# Designing a nanobody against BolA

The target is the cell division protein BolA from Gammaproteobacteria.

Target sequence: MITAEDIQQRLESGIEGAQAMVRLDGNKCLVAVASAAFEGLRSVKKQQLVYACLNELIASGELHAVSMHTYTPSEWESQKKLGIPGF

Starting nanobody, numbered sequentially along the chain: QVQLVESGGGLVQAGGSLTLSCVASGRTDSIYDMGWFRQAPGKEREFVAAINWIGGSTNYADSVKGRFTISRDDAKNTVYLQMNSLKPEETAVYYCAAGGWVSRDYSVEWYDYWGQGTQVTVSS

Here is the predicted structure of the unmutated complex.
């Protein structure tokens, strides 16, 4: 059975310098990922990097659905003051 | 908050074609999937087509494959549904839908935002 910690590890190993927050409710997963690797990227590109770490889990059925939020480090610091959506 | 506005519905003869448009506005950076559903009188809302905002993958209900094409224009935050070879059975209200989930299915629960619908009537 996949856990939130397993998903966090996949994200932090798969994306250079990433910090991840993961909430898992059954097989529905929310992730928030911050990384300098996102600097200068369009939102869809940042989301593609995150999805690449998780697509096997969707394909296998271990996860049914994923919602993704992506941040640069400065966006992360700012967003933490407001509350990360879903956390 | 995301708002979806459909357009392009109308009356068309069987065998004809129609293009639906859906413009998304508001906080669209949280949308990963957009699609079309339809609901005929007395029936449940059913999936027609969806396009994945992340990878651009498309998916279609079996009943419309080969006749309908979903596409998108990122610059306009607009999704199009080209409907060819229309059948009278396709008379319905067509709803644009958008969701912040990438999922294994196209259940209504993955779509957080819905338009008001546009009527398509296919006469025989």
């Amino acid at each position: 059975m996949i856990t939130a910690e397993d998903i966090q590890q996949r994200l932090e190993s798969g994306i250079e310098g990433a910090q991840a927050m993961v909430r898992l409710d059954g097989n529905k997963c929310l992730v928030a990922v911050a990384s300098a690797a996102f600097e200068g990227l369009r939102s869809v590109k940042k989301q593609q990097l995150v999805y690449a770490c998780l697509n096997e889990l969707i394909a296998s059925g271990e996860l049914h659905a994923v919602s993704m939020h992506t941040y640069t480090p400065s966006e992360w610091e700012s967003q933490k003051k407001l509350g990360i959506p879903g956390f | 908050q995301v708002q979806l506005v459909e357009s392009g519905g109308g009356l068309v003869q069987a065998g004809g074609s129609l293009t639906l448009s859906c413009v998304a506005s508001g906080r669209t950076d949280s949308i990963y999937d957009m699609g079309w559903f339809r609901q005929a009188p007395g029936k449940e809302r059913e999936f027609v087509a969806a396009i994945n905002w992340i990878g651009g993958s498309t998916n279609y209900a079996d009943s419309v494959k080969g006749r309908f094409t979903i596409s998108r224009d990122d610059a306009k935050n607009t999704v199009y549904l080209q409907m060819n070879s229309l059948k009278p059975e396709e008379t319905a209200v067509y709803y644009c839908a958008a969701g912040g989930w990438v999922s294994r299915d196209y259940s209504v629960e993955w779509y957080d935002y819905w338009g008001q619908g546009t009527q398509v009537t296919v006469s025989s």

All structures and binding outcomes here are predictions from modeled interfaces, not measurements.

## Around the target's helix face

What happens if the nanobody takes I to Q at position 54 and S to T at position 103? I54, in CDR2, rests against target Q47 and Q48, and its backbone hydrogen-bonds to Q48. S103, in CDR3, touches target A65.

Result: Predicted affinity falls, so the starting sequence remains the working design. Q54 contacts target Y51 instead, while T103 keeps A65 and bonds to the H64 backbone. Binder Y32 and R104 lose hydrogen bonds to the target backbone, suggesting that the pair unsettles the wider fit.

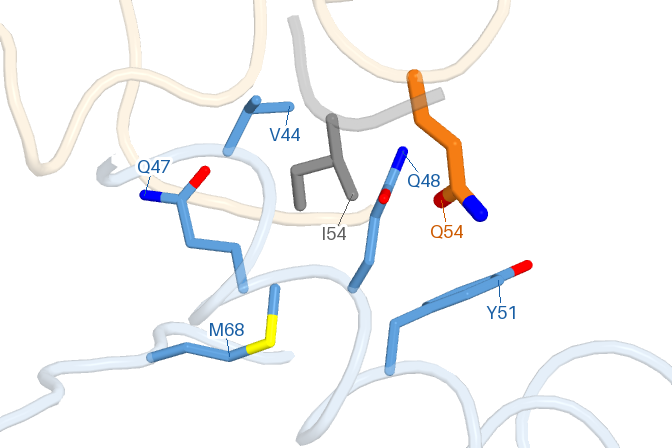
I to Q at position 54 near target Q47, Q48 and Y51, with the old side chain gray, the new one orange and target residues blue. The close-ups each come from a single predicted structure, whose polar contacts are dashed; a bond that most other predictions lack is treated as absent in the text.

What about Y to Q at position 32 with I to P at position 54? Y32, in CDR1, lies against target Q47 and M68 and bonds to the M68 backbone. I54 sits on Q47 and Q48.

Result: Predicted affinity rises sharply, and this becomes the working design. Both positions keep their contacts, while Q32 adds target S67 and P54 adds Y51. Binder I31 and N52 gain hydrogen bonds to target Q47 and Y51 respectively, and framework D74 forms a salt bridge with target R42. Slimmer glutamine and rigid proline may seat the loops better, though their shares cannot be separated here.

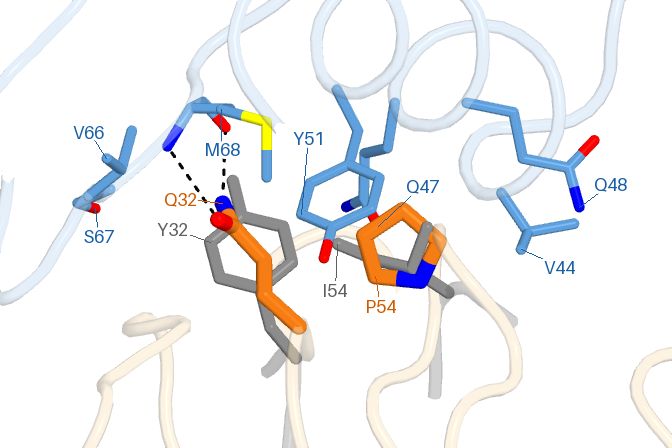
Y to Q at position 32 and I to P at position 54, with target Q47, Q48, Y51, S67 and M68.

How does the design respond to P to E at position 54 and S to A at position 103? P54 touches target Q47, Q48 and Y51. S103 now bonds to the target H64 backbone and touches A65.

Result: Predicted affinity falls steeply, and the pair is dropped. The model finds no reliable bound arrangement. A flexible, charged glutamate may suit this uncharged patch poorly, but the lost serine hydroxyl could also matter.

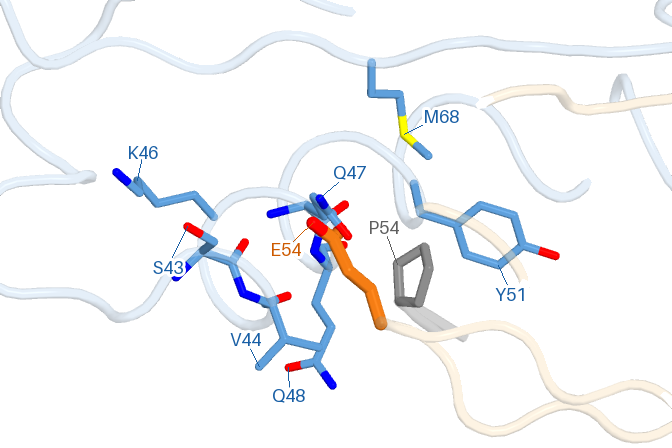
P to E at position 54, laid onto the earlier design's pose, near target Q47, Q48 and Y51.

What follows from I to T at position 31 and P to I at position 54? The I31 backbone bonds to target Q47, which P54 also touches, along with Q48 and Y51.

Result: The working design stays, as predicted affinity falls by a large margin. I54 reaches the same target residues, but T31 has no lasting contact, and binder Q32 loses target S67. A change in loop shape may be responsible.

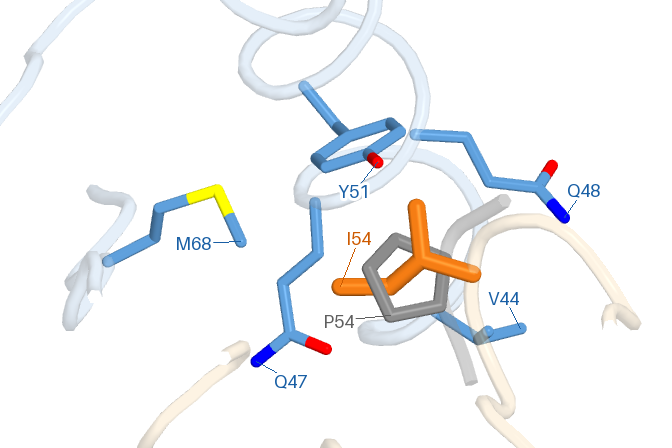
P to I at position 54, beside target Q47, Q48 and Y51.

What do S to I at position 30 and Y to F at position 106 do? Neither S30 in CDR1 nor Y106 in CDR3 touches the target consistently.

Result: Predicted affinity rises, and both substitutions join the working design. The new residues also lack lasting contacts, and binder S103 loses its bond to the target H64 backbone. The contacts do not explain the gain.

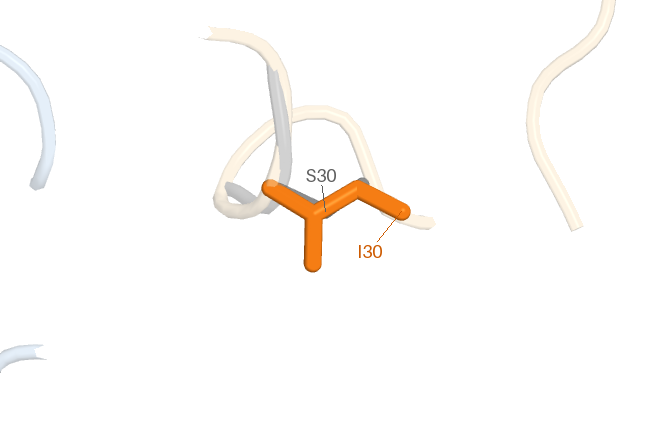
S to I at position 30, with no target residue close enough to be drawn.

How do N to D at position 52 and P to G at position 54 fare? N52 touches and hydrogen-bonds to target Y51, while P54 lies against Q47, Q48 and Y51.

Result: A large fall in predicted affinity rules out this pair. D52 loses hold of the target, and G54 keeps only the backbone bond to Q48. Glycine removes contact surface and probably loosens CDR2, while aspartate may be poorly accommodated beside the aromatic Y51.

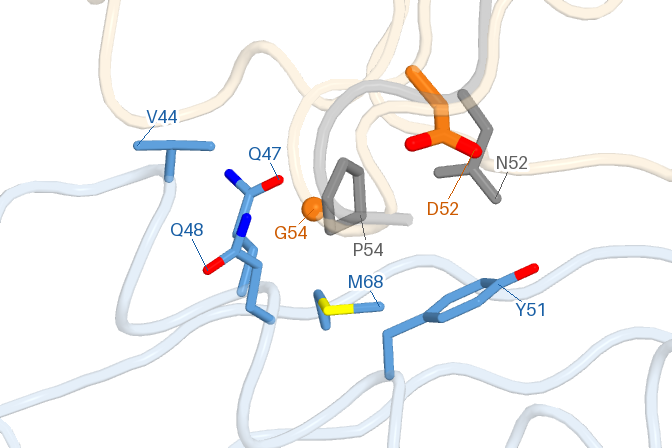
N to D at position 52 and P to G at position 54, near target Q47, Q48 and Y51.

## CDR3 along the target's strand and H64 loop

What is the effect of G to D at position 100 and S to F at position 103? The G100 backbone bonds to target S67. S103 hydrogen-bonds to target H64 and touches A65.

Result: Predicted affinity falls a long way, and neither substitution is kept. D100 retains the S67 bond, but F103 contacts only A65, and binder R104 loses its bond to the target A59 backbone. Larger side chains may distort this stretch of CDR3.

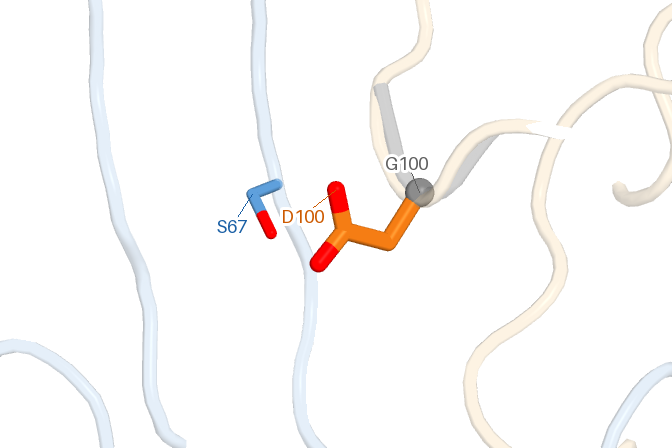
G to D at position 100, beside target S67.

What if S to G at position 103 comes with R to D at position 104? S103 contacts target H64 and A65. R104 bonds to the backbones of target I58 and A59, touches G61 and H64, and pairs backbone to backbone with H64.

Result: This design is set aside after a steep fall in predicted affinity. G103 only grazes the target, and D104 contacts H64 alone. Arginine can donate hydrogen bonds to exposed carbonyls at a helix end, whereas short, negative aspartate cannot, which likely contributes.

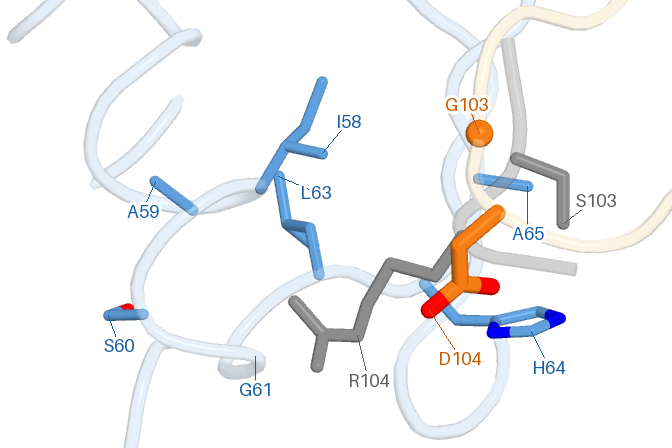
S to G at position 103 and R to D at position 104, near target I58, A59, G61, H64 and A65.

How does W to F at position 101 work with R to A at position 104? W101 covers target K28, A65, V66 and S67, while R104 reaches from H64 to I58 and A59.

Result: Predicted affinity falls heavily, leaving the working design unchanged. F101 keeps the tryptophan's partners and adds target L30, but A104 merely brushes H64. Losing arginine's hydrogen bonds is a plausible cause, although the smaller ring at 101 may share in it.

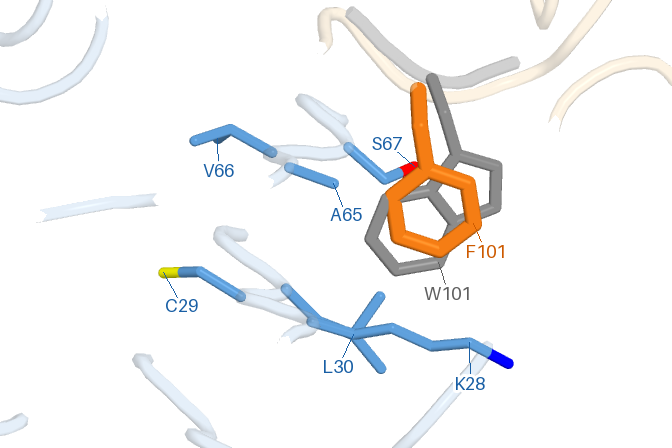
W to F at position 101, against target K28, L30, A65, V66 and S67.

What does W to F at position 110 do alone? W110 rests on target K28, H64 and A65.

Result: Predicted affinity falls sharply, so tryptophan stays. F110 keeps K28 and A65 but misses H64, and binder N52, S103 and R104 lose hydrogen bonds. The larger indole ring probably both covers H64 and braces CDR3.

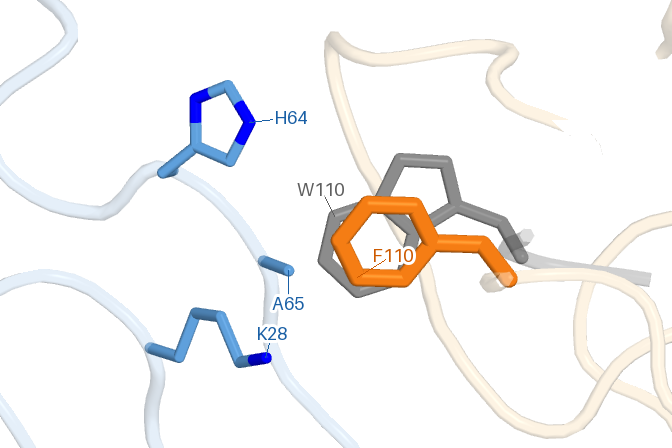
W to F at position 110, with target K28, H64 and A65.

## Near target Y51 and S67

What comes of N to Y at position 52 alone? N52 sits against target Y51 and hydrogen-bonds to it.

Result: Predicted affinity rises, and Y52 enters the working design. It only lightly contacts target Y51 and I58, and the P54 backbone loses its bond to Q48. However, binder V102 now rests on Y51 and R104 on I58. The benefit may be indirect, with the ring helping CDR3 settle.

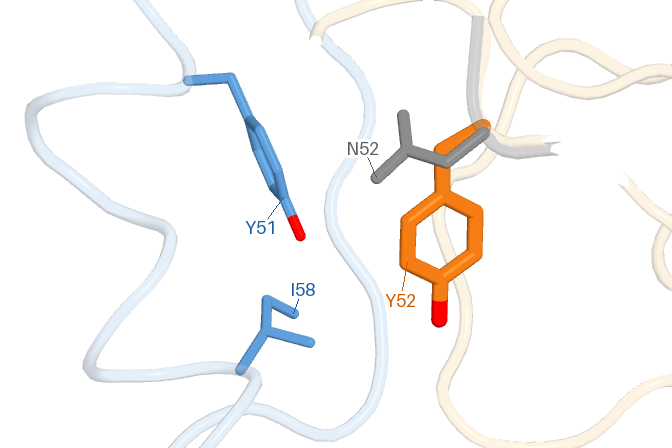
N to Y at position 52, near target Y51 and I58.

And G to N at position 100 with S to V at position 103? G100 bonds through its backbone to target S67, while S103 now just skims H64 and A65.

Result: The pair is discarded because predicted affinity falls greatly. N100 keeps the S67 bond, V103 touches A65, and binder Y52 sits more firmly on target Y51. These contacts do not explain the loss, though CDR3 may need a backbone shape that glycine adopts more easily.

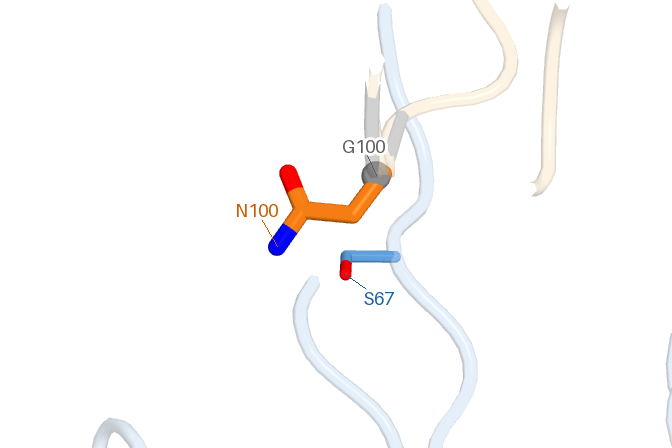
G to N at position 100, beside target S67.

## Across the helix and strand faces

What happens with I to G at position 31 and W to F at position 110? The I31 backbone bonds to target Q47, and W110 covers K28, H64 and A65.

Result: Predicted affinity falls far below that of the working design, which is retained. No dependable complex emerges. F110 was already costly alone, so the effect of glycine is unclear.

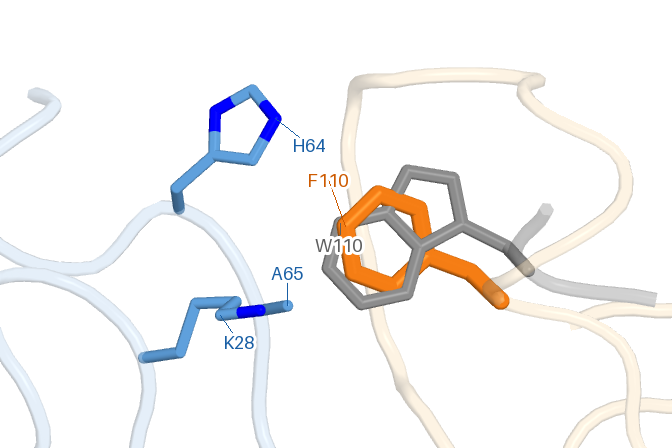
W to F at position 110, near target K28, H64 and A65.

How do P to S at position 54 and W to H at position 101 perform? P54 touches target Q47, Q48 and Y51. W101 spans target K28, C29 and A65 through S67.

Result: Again predicted affinity falls steeply, and neither is carried forward. The binder's placement is too uncertain to assign contacts. Both replacements are more polar, and may weaken the fit on both faces at once.

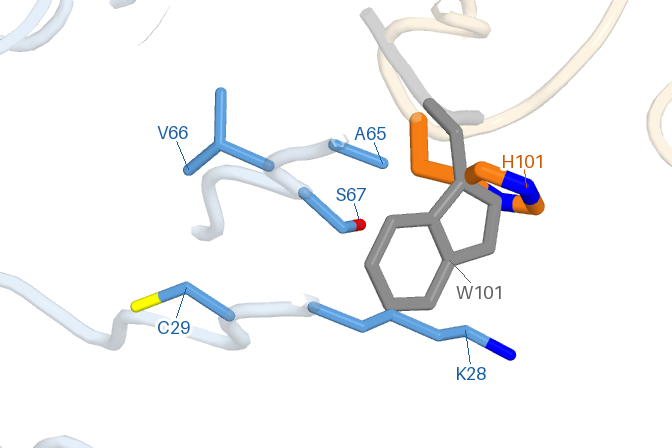
W to H at position 101, laid onto the earlier design's pose, with target K28, C29, A65, V66 and S67.

What does Q to Y at position 32, the starting residue, do on its own? Q32 touches target Q47, S67 and M68 and bonds to the M68 backbone.

Result: Glutamine stays, since predicted affinity falls by a wide margin. Y32 makes the same contacts, but binder P54, D74 and R104 lose contact with target Q47, V44 and I58 respectively. The bulkier ring may shift the whole nanobody. This supports a role for Q32 in the earlier paired gain.

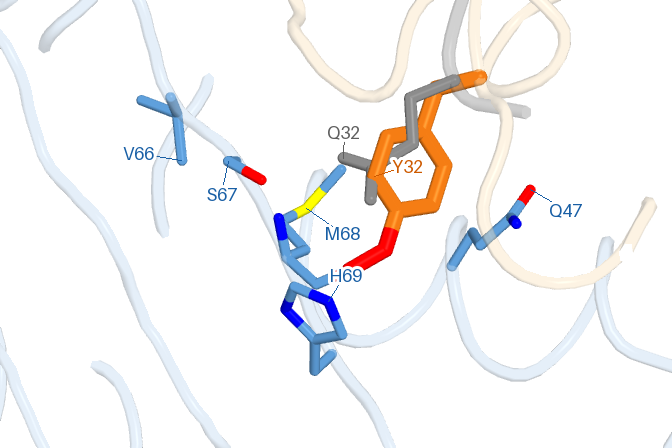
Q to Y at position 32, among target Q47, V66, S67 and M68.

What about D to S at position 29 and G to S at position 55? The D29 backbone bonds to target Q47, and G55 makes slight contact with Q48.

Result: Predicted affinity falls a great deal, and the working design stands. S29 keeps the Q47 bond and S55 touches target Y51, so the contacts offer no clear explanation.

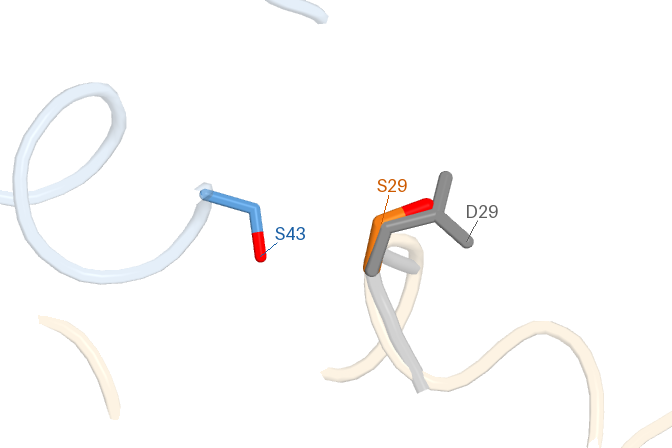
D to S at position 29, near target S43.

What follows from P to I at position 54 with R to A at position 104? P54 lies on target Q47, Q48 and Y51, while R104 engages I58, A59, G61 and H64.

Result: The fall in predicted affinity is large, and the pair is not adopted. The model cannot place the binder with confidence. Each substitution appeared in an earlier unfavorable pair, and together they probably weaken separate anchor points.

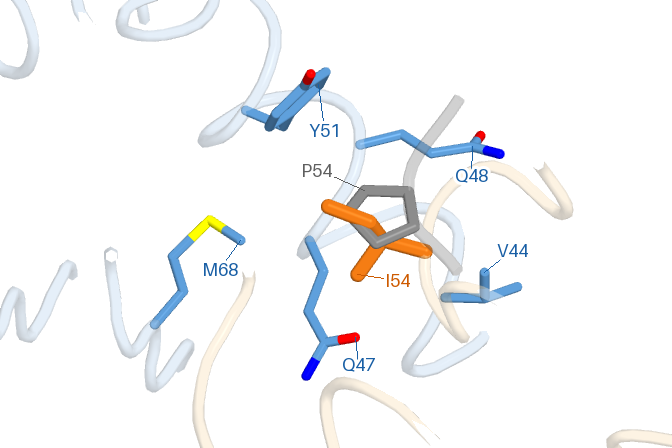
P to I at position 54, near target Q47, Q48 and Y51.

## The whole interface

The best design overall carries S to I at position 30, Y to Q at position 32, N to Y at position 52, I to P at position 54 and Y to F at position 106. Its predicted affinity is far above the start's, and its interface is modeled with confidence.

Final sequence: QVQLVESGGGLVQAGGSLTLSCVASGRTDIIQDMGWFRQAPGKEREFVAAIYWPGGSTNYADSVKGRFTISRDDAKNTVYLQMNSLKPEETAVYYCAAGGWVSRDFSVEWYDYWGQGTQVTVSS

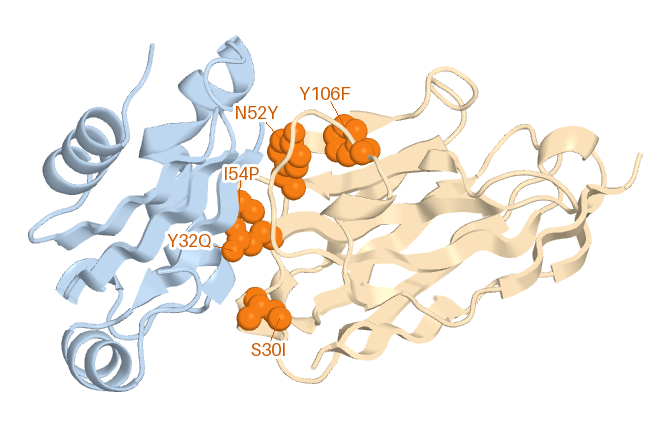
The whole final complex, with the target pale blue, the binder pale orange and the side chains that differ from the start as orange spheres.

Along the target's A65 to M68 strand, the predictions favor backbone hydrogen bonds from binder G100 and V102, a broad aromatic at 101, and slim, polar glutamine rather than tyrosine at 32. Around target H64, they favor tryptophan at 110 and a long, positive arginine at 104 that reaches the I58 and A59 backbones, with binder D105 also bonding to H64.

On the helix face, they favor compact proline at 54 against target Q47, Q48 and Y51, with tyrosine at 52 nearby. The backbones of binder D29 and I31 hold Q47, W53 rests on target V44, and acidic D74 pairs with target R42.

The predictions argue against shrinking binder 101, 104 or 110, enlarging 100 or 103, and replacing P54. Only the preferences at 32, 52 and 110 rest on single substitutions, so the other side-chain choices are less certain.